# Substitutions in a nanobody against an ABM domain-containing protein

The target is an ABM domain-containing protein from Verrucomicrobiota, possibly just one domain of it. Its site is a helical surface that mixes leucines with polar and charged side chains.

Target sequence: MSQPAVSIHPYFKVHPGKLEAARALLPKFVEKTTSEPGCVFYEFTIHGDVVFCREAYTNAEGALAHLQNVGDILAEMLKLSDLIRLELHGPEQELEKLQGPLADLKPEWFVYETGLRK

The binder is a nanobody (VHH) of 124 residues, starting as: QVQLVESGGGLVQAGGSLRLSCAASERSFGLYAMGWFRQAPGKEREFVAAISGSGSSTDYADSVKGRFTISRDNNKNTISLQMNSLKPEDTAVYYCAASLFNLGTRSAESVDHWGQGTQVTVSS

Modelled complex:
Amino acid sequence: MSQPAVSIHPYFKVHPGKLEAARALLPKFVEKTTSEPGCVFYEFTIHGDVVFCREAYTNAEGALAHLQNVGDILAEMLKLSDLIRLELHGPEQELEKLQGPLADLKPEWFVYETGLRK
Amino acid sequence: QVQLVESGGGLVQAGGSLRLSCAASERSFGLYAMGWFRQAPGKEREFVAAISGSGSSTDYADSVKGRFTISRDNNKNTISLQMNSLKPEDTAVYYCAASLFNLGTRSAESVDHWGQGTQVTVSS
């Protein structure tokens, strides 16, 4: 990868009593994502009733392809939770491509500054 | 940002068919659950049909089930409503609707973007 990844960091606050149902969706997200050539990594973590995803894509096109690919499962997740925070991290040029398509999600934008990848 | 434009409305005899189309201006069209609502004079806007962003899941109002078919073509950024066996009570302005990721709302309040509407008139 010749540039920093575009990463997505959603925080799903699960509704009372819905954690088991939300957890059941996570393997379905992973299964659907397996076929995406633009996915760099895709990992769910849980803190109490908050489900978080560590996910990265080679570029903006990969991030958009992912959201389209899992959109139906995401709709099911949003019946069980609230998206209380969404962060988009990456090179400025890639994030600019996402500002229009993702505006309705009201993400926080974090422009790449510096980093290391091994 | 999403602009929705309907077409295909008109006047048709009872028992006839029409096909409505809705074109979207946004390249992330597949992120939106899409649908059709309708409004007859003096009535509230009511749900007709919805389709998921991928096209894999559909929902229909009981009054149109079996007669109307919603479909989408994400390569062309369009959705369509095939309306068969039309009845005078189907007369209404039909509105294209978009909701980000949200399939399941039959409520107008959850729609993020509306089209301008197209008139469908079914004569007896």
């Amino acid at each position: 990868m010749s540039q920093p990844a575009v990463s997505i960091h959603p925080y799903f606050k699960v509704h009372p009593g819905k954690l088991e149902a939300a957890r059941a969706l996570l393997p379905k997200f992973v299964e659907k994502t397996t076929s995406e050539p633009g996915c760099v990594f895709y990992e769910f973590t849980i803190h109490g009733d908050v489900v978080f995803c560590r996910e990265a894509y080679t570029n903006a096109e990969g991030a958009l392809a992912h959201l389209q690919n899992v959109g139906d499962i995401l709709a099911e997740m949003l019946k069980l939770s609230d998206l209380i925070r969404l962060e988009l991290h990456g090179p400025e040029q890639e994030l600019e491509k996402l500002q229009g398509p993702l505006a309705d999600l009201k993400p926080e934008w974090f422009v790449y500054e510096t980093g290391l990848r091994k | 940002q999403v602009q929705l434009v309907e077409s295909g409305g008109g006047l048709v005899q009872a028992g006839g068919s029409l096909r409505l189309s809705c074109a979207a201006s946004e390249r992330s069209f597949g992120l939106y659950a899409m649908g059709w609502f309708r409004q007859a004079p003096g009535k509230e806007r009511e749900f007709v049909a919805a389709i998921s962003g991928s096209g894999s899941s559909t929902d229909y109002a009981d009054s149109v089930k079996g007669r109307f078919t919603i479909s989408r073509d994400n390569n062309k950024n369009t959705i369509s409503l095939q309306m068969n066996s039309l009845k005078p009570e189907d007369t209404a302005v039909y509105y294209c609707a978009a909701s980000l990721f949200n399939l399941g709302t039959r409520s107008a309040e959850s729609v993020d973007h509306w089209g301008q509407g197209t008139q469908v008139t079914v004569s007896s």

Numbering runs sequentially along each chain and follows no antibody scheme. All structures and binding effects come from evaluating computed models, not from measurement.

At the start, the binder's CDR1 loop rests Ser28 on target Pro101 and Leu31 on target Leu67 and Gln68. In CDR2, Ser52, Ser54 and Ser56 hydrogen-bond to target Asp72. In CDR3, Leu100 and Phe101 lie against target Leu105 and its neighbours. Binder Tyr32 and His113 hydrogen-bond to target Asp104, with binder Asp112 nearby.

Each candidate is made from the current lead, the best design so far, and compared with it.

## S99V

Imagine a candidate that differs from the starting design only by S99V. How would its affinity compare?

Result: Lower predicted affinity. Ser99 in CDR3 has no steady target contact, yet with valine the binder cannot be placed reliably. Contacts do not explain the loss, though a branched side chain may disturb the loop. Serine stays.

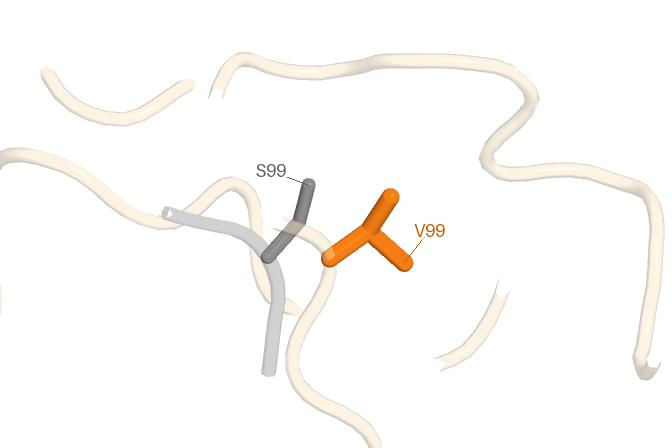
S99V is shown with the old side chain gray and the new one orange; target residues, blue in other close-ups, are too distant to draw. In every panel, a dashed line is a polar contact in that particular model; the discussion ignores those that don't recur across predictions.

## S52R

Say we build S52R into the binder. Gain, loss, or no real change in binding?

Result: A predicted loss. Ser52 in CDR2 hydrogen-bonds to target Asp72, and the arginine candidate has no dependable binding geometry. Arginine could complement the acid's charge, but may be too long for this spot. The current lead stands.

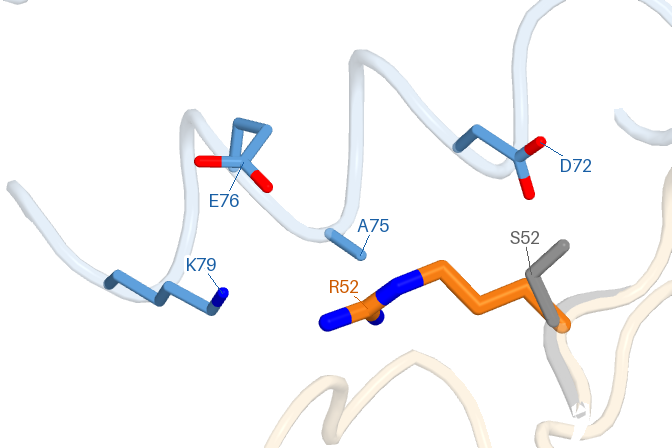
S52R is laid onto the earlier design's pose beside target Asp72, Ala75, Glu76 and Lys79.

## S56K and L100N

What is the effect of S56K with L100N on binding?

Result: Strongly negative, as modelled. Binder Ser56 bonds to target Asp72, and binder Leu100 lies against target Asp104 and Leu105; the new contacts are uncertain. Losing a short hydrogen-bonding group or a nonpolar contact could each be costly. Neither substitution is kept.

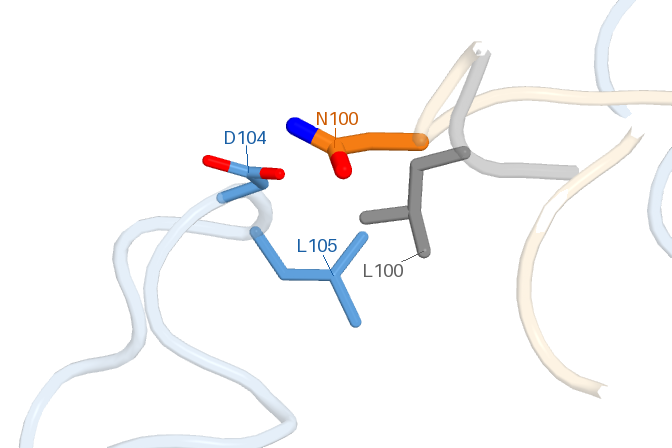
L100N is overlaid on the earlier design's pose near target Asp104 and Leu105.

## N102Y

Is it true that N102Y leaves binding unaffected?

Result: No, binding is predicted to rise. Asn102 in CDR3 has no steady partner, whereas tyrosine reaches target Leu78 and Lys79. Its ring probably covers the leucine and the hydrocarbon stem of the lysine, outweighing the lost contact between binder Ser28 and target Pro101. This candidate becomes the current lead.

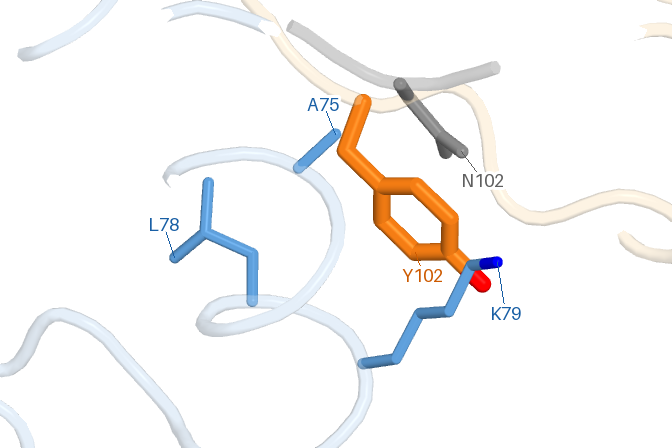
N102Y is shown with target Ala75, Leu78 and Lys79.

## Y102R and D112E

Does binding get worse or better with Y102R and D112E?

Result: Worse, by prediction. Binder Arg102 only grazes target Leu78, giving up the ring's packing. In CDR3, Glu112 keeps a negative charge against target Asp104, as aspartate does. Binder Ser52 gains a hydrogen bond to target Asp72 and binder Phe101 meets target Gly71, apparently without compensating. Both substitutions are dropped.

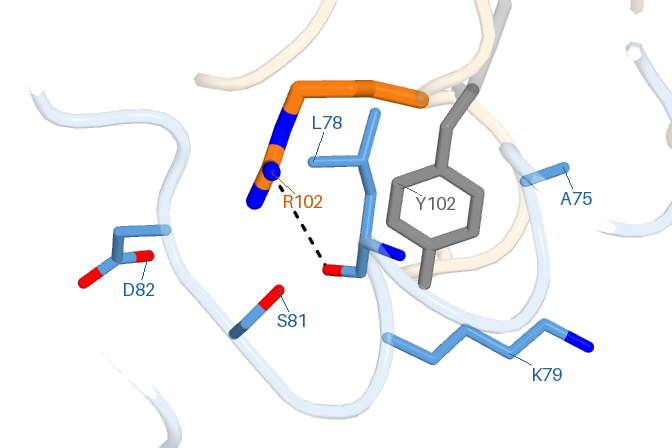
Y102R is shown with target Ala75, Leu78, Lys79, Ser81 and Asp82.

## Y32S

Imagine the current lead with only Y32S changed. How would its affinity compare?

Result: Much lower predicted affinity. Tyr32 in CDR1 hydrogen-bonds to target Asp104, and the serine candidate finds no convincing placement. Serine also has a hydroxyl, but presumably cannot carry it far enough to reach the acid. Tyrosine stays.

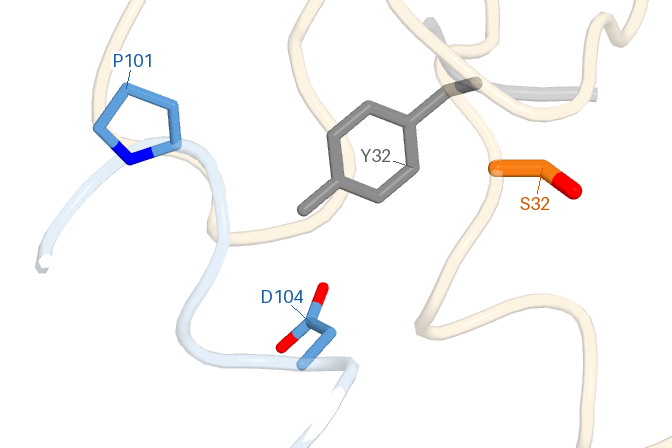
Y32S is shown with target Pro101 and Asp104.

## G30V and S54G

Say we introduce G30V and S54G. Gain, loss, or no real change?

Result: A large predicted loss. Gly30 in CDR1 brushes target Gln68, while Ser54 in CDR2 bonds to target Asp72. The altered interface is poorly defined. Valine may strain its loop and glycine removes a hydroxyl, but the effects cannot be separated. Neither is kept.

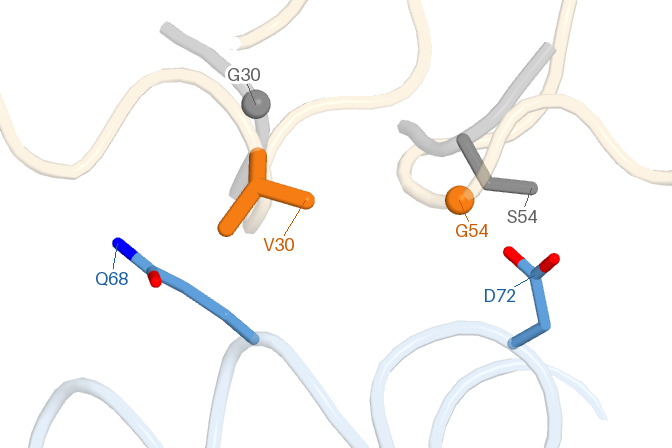
S54G and G30V are shown with target Gln68 and Asp72.

## Y32V and S52G

In brief, what do Y32V and S52G do to binding?

Result: The computed effect is strongly negative. Valine cannot reproduce the hydrogen bond from binder Tyr32 to target Asp104, and no reliable complex emerges. Binder Ser52 hardly contacts target Asp72 in the current lead, so the missing tyrosine is a plausible cause, though not isolated here. The pair is discarded.

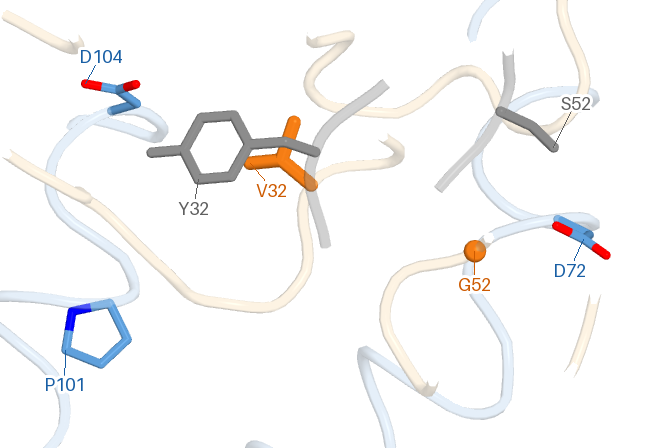
Y32V and S52G are shown with target Asp72, Pro101 and Asp104.

## T105E

Is it true that T105E leaves binding unaffected?

Result: Yes, predicted binding is essentially unchanged. Neither threonine nor glutamate at this CDR3 position makes steady contact with the target, so the added charge probably has little to act on. The current lead keeps threonine.

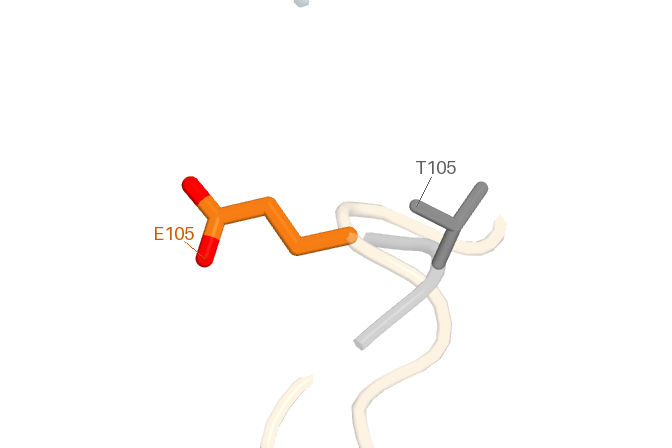
T105E is shown with no target residue near enough to draw.

## F101W

Does binding get worse or better with F101W?

Result: Far worse, by prediction. Both rings at this CDR3 position contact target Leu67, Leu74 and Leu105, and binder Ser52 even gains a hydrogen bond to target Asp72. The contacts therefore do not explain the loss. The larger indole may fit awkwardly among the leucines. Tryptophan is not kept.

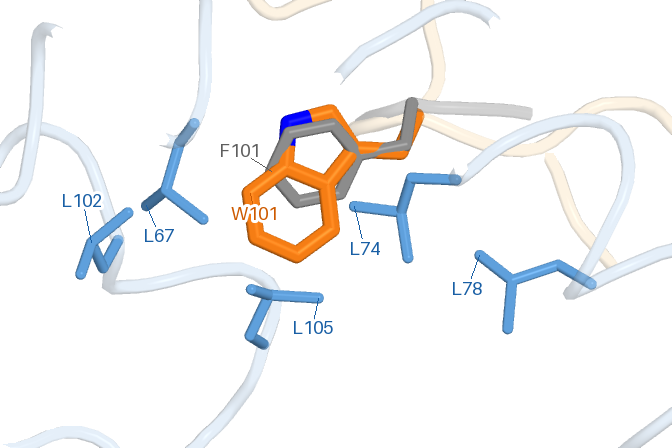
F101W is shown with target Leu67, Leu74, Leu78, Leu102 and Leu105.

## G30S and Y102N

Imagine a candidate carrying G30S and Y102N. How would its affinity compare with the current lead's?

Result: Lower predicted affinity. Binder Ser30 skims target Gln68 just as glycine does. Binder Asn102 touches target Ala75 but gives up Leu78 and Lys79. Since this reverses the favorable N102Y substitution, losing the ring is the likelier cause. The current lead stands.

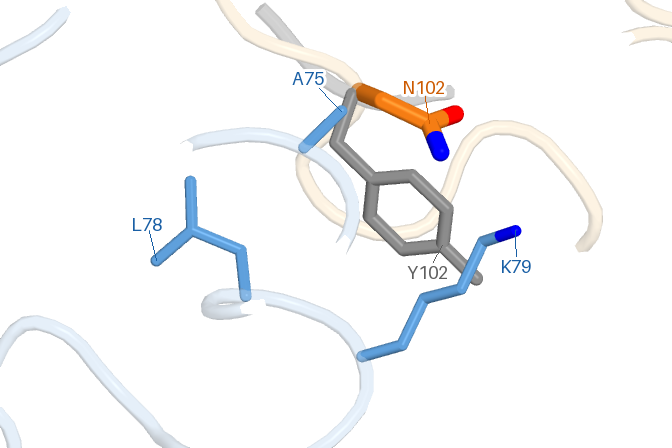
Y102N is shown with target Ala75, Leu78 and Lys79.

## L100I and F101L

Say we make L100I and F101L together. Gain, loss, or no real change?

Result: A predicted gain. Binder Ile100 keeps target Asp104 and Leu105 while releasing target Leu102. Binder Leu101 keeps target Leu74 and Leu105 and trades Leu67 for Leu78. Binder Tyr32 also adds packing against target Asp104. The two aliphatic side chains may interlock better with the helical leucines, though neither can be credited alone. This candidate becomes the current lead.

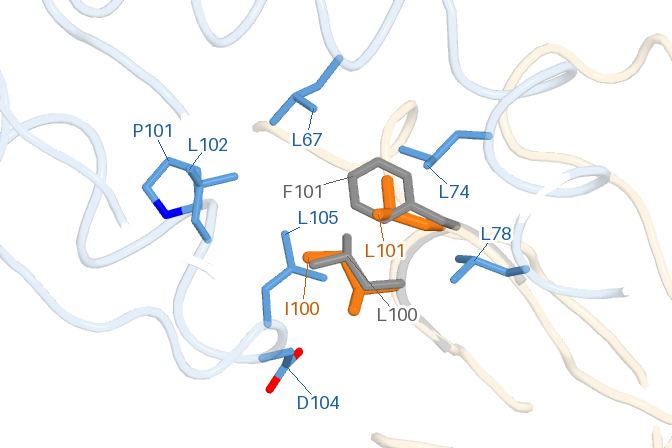
F101L and L100I are shown with target Leu67, Leu74, Leu78, Pro101, Leu102, Asp104 and Leu105.

## E26Y and I100F

What is the effect of E26Y with I100F?

Result: Strongly negative for predicted binding. Glu26 in CDR1 has only glancing contact with target Pro101, while binder Ile100 sits against target Asp104 and Leu105. With both rings added, the binder's position is uncertain. Crowding at binder position 100 is one possible reason. Neither substitution is kept.

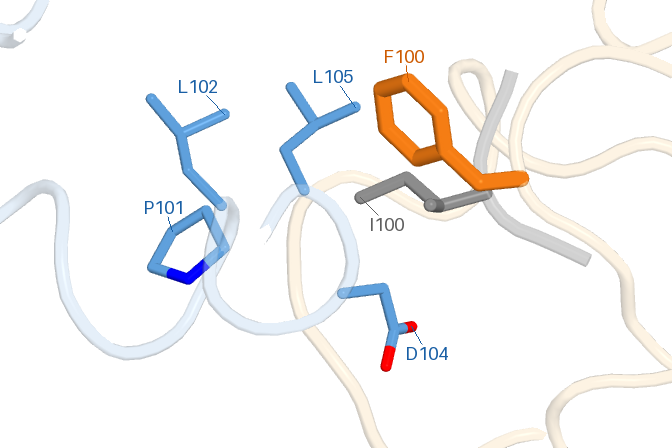
I100F is shown with target Pro101, Leu102, Asp104 and Leu105.

## Y102S

Is it true that Y102S makes no difference to binding?

Result: No, binding is expected to drop. Binder Tyr102 spans target Ala75, Leu78 and Lys79, whereas serine scarcely reaches Ala75. Binder Leu103 picks up target Asp72 and Ala75, and binder Asp112 loses its packing against target Asp104. A hydroxyl alone seems unable to replace the broad ring, so tyrosine stays.

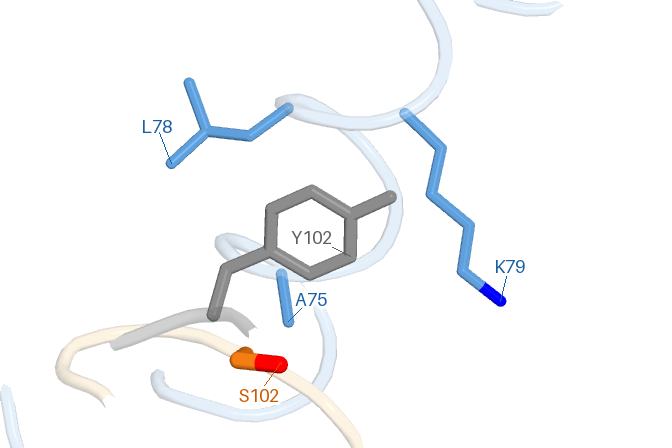
Y102S is shown with target Ala75, Leu78 and Lys79.

## T105E and D112N

Does binding get worse or better with T105E and D112N?

Result: Better, by prediction. Binder Asn112 still rests against target Asp104, but its neutral amide removes the pairing of like charges. Binder Glu105 has no steady contact, and T105E alone is neutral in an earlier design, so relief of repulsion is the likely explanation. Both substitutions enter the current lead.

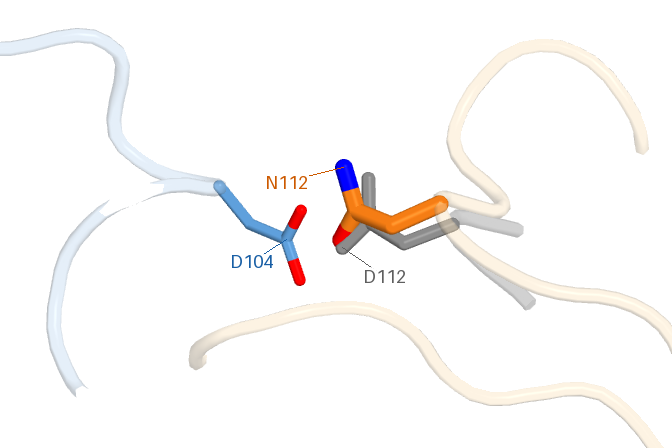
D112N is shown with target Asp104.

## L101A and Y102F

Imagine the current lead with L101A and Y102F. How would its affinity compare?

Result: Much lower predicted affinity. Binder Leu101 and Tyr102 together cover target Leu74, Ala75, Leu78, Lys79 and Leu105, and their replacements yield no trustworthy arrangement. Alanine is probably too short to reach the leucines. Phenylalanine keeps the ring, but the cost of losing the hydroxyl is unknown. Both are dropped.

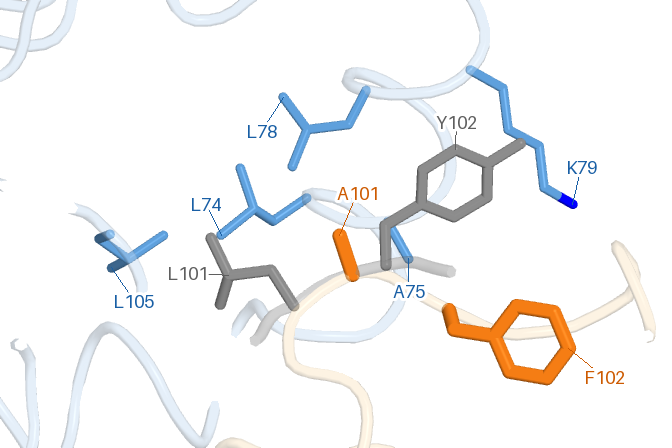
Y102F and L101A are shown with target Leu74, Ala75, Leu78, Lys79 and Leu105.

## I100H

Say we put I100H into the binder. Gain, loss, or no real change?

Result: A large predicted loss. Isoleucine lies against target Asp104 and Leu105, while histidine's contacts cannot be assigned with confidence. A flat, polar ring appears to be a poor substitute for a branched hydrocarbon here, even beside an acid. Isoleucine stays.

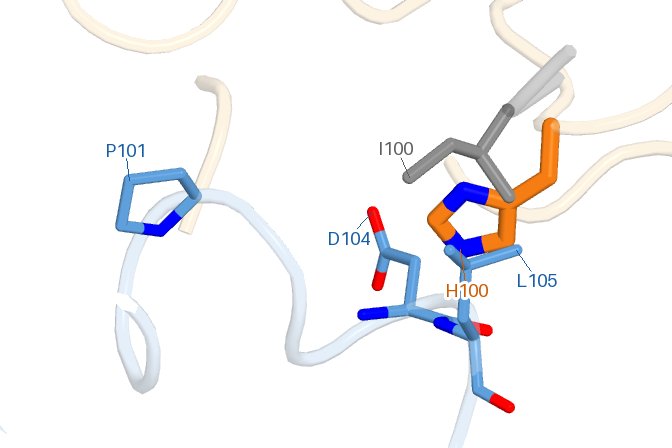
I100H is laid onto the earlier design's pose near target Pro101, Asp104 and Leu105.

## S54Y and I100Y

In brief, what is the effect of S54Y with I100Y?

Result: Strongly negative, as modelled. Binder Ser54 bonds to target Asp72 and binder Ile100 meets target Asp104 and Leu105; with the tyrosines, no clear binding mode emerges. Either ring may be too bulky for its position. Neither is kept.

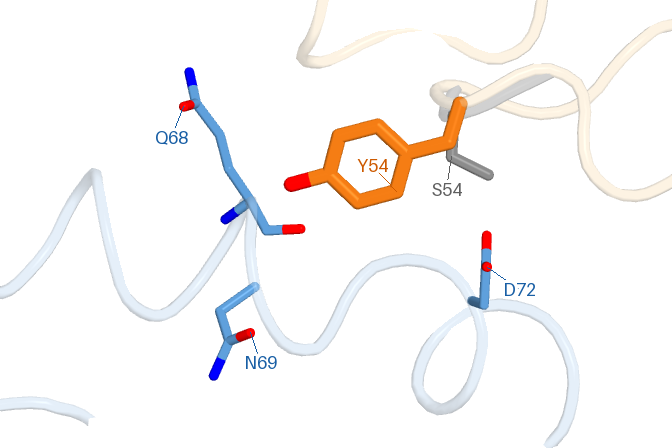
S54Y is overlaid on the earlier design's pose near target Gln68, Asn69 and Asp72.

## The design with L100I, F101L, N102Y, T105E and D112N

The best design overall carries these five substitutions, all in CDR3. Its predicted binding is far better than that of the starting design, and its modelled interface is moderately confident.

Final sequence: QVQLVESGGGLVQAGGSLRLSCAASERSFGLYAMGWFRQAPGKEREFVAAISGSGSSTDYADSVKGRFTISRDNNKNTISLQMNSLKPEDTAVYYCAASILYLGERSAESVNHWGQGTQVTVSS

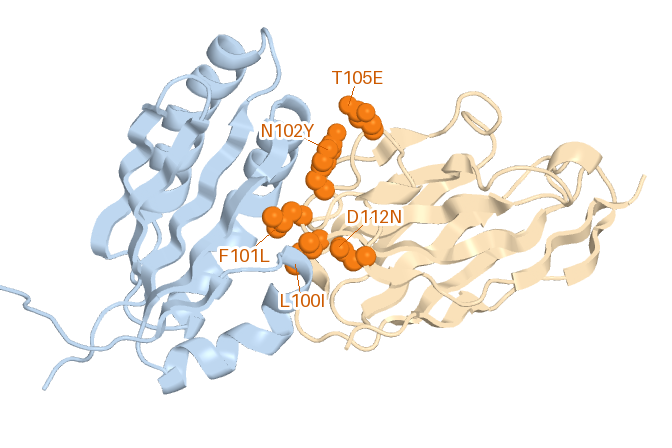
The final complex is shown with the target pale blue, the binder pale orange and the side chains that differ from the start as orange spheres.

## What this target wants from a binder

The predictions favor medium-sized aliphatic side chains against the target's leucines, with binder Ile100 and Leu101 the best pair tried. Beside them, they favor tyrosine at binder position 102, spread across target Ala75, Leu78 and Lys79.

At the target's acids, they favor neutral polar partners: binder Tyr32, His113 and Asn112 around target Asp104, and binder Ser54 and Ser56 at target Asp72. Support for these serines comes from contacts and paired substitutions. Binder His113 is never varied, nor is Leu31, which covers target Leu67 and Gln68.

On the binder, the predictions argue against rings or polar groups at 100, tryptophan and probably alanine at 101, small polar residues at 102, and shortening Tyr32. They also disfavor arginine at 52, valine at 99 and, most likely, a negative charge beside target Asp104.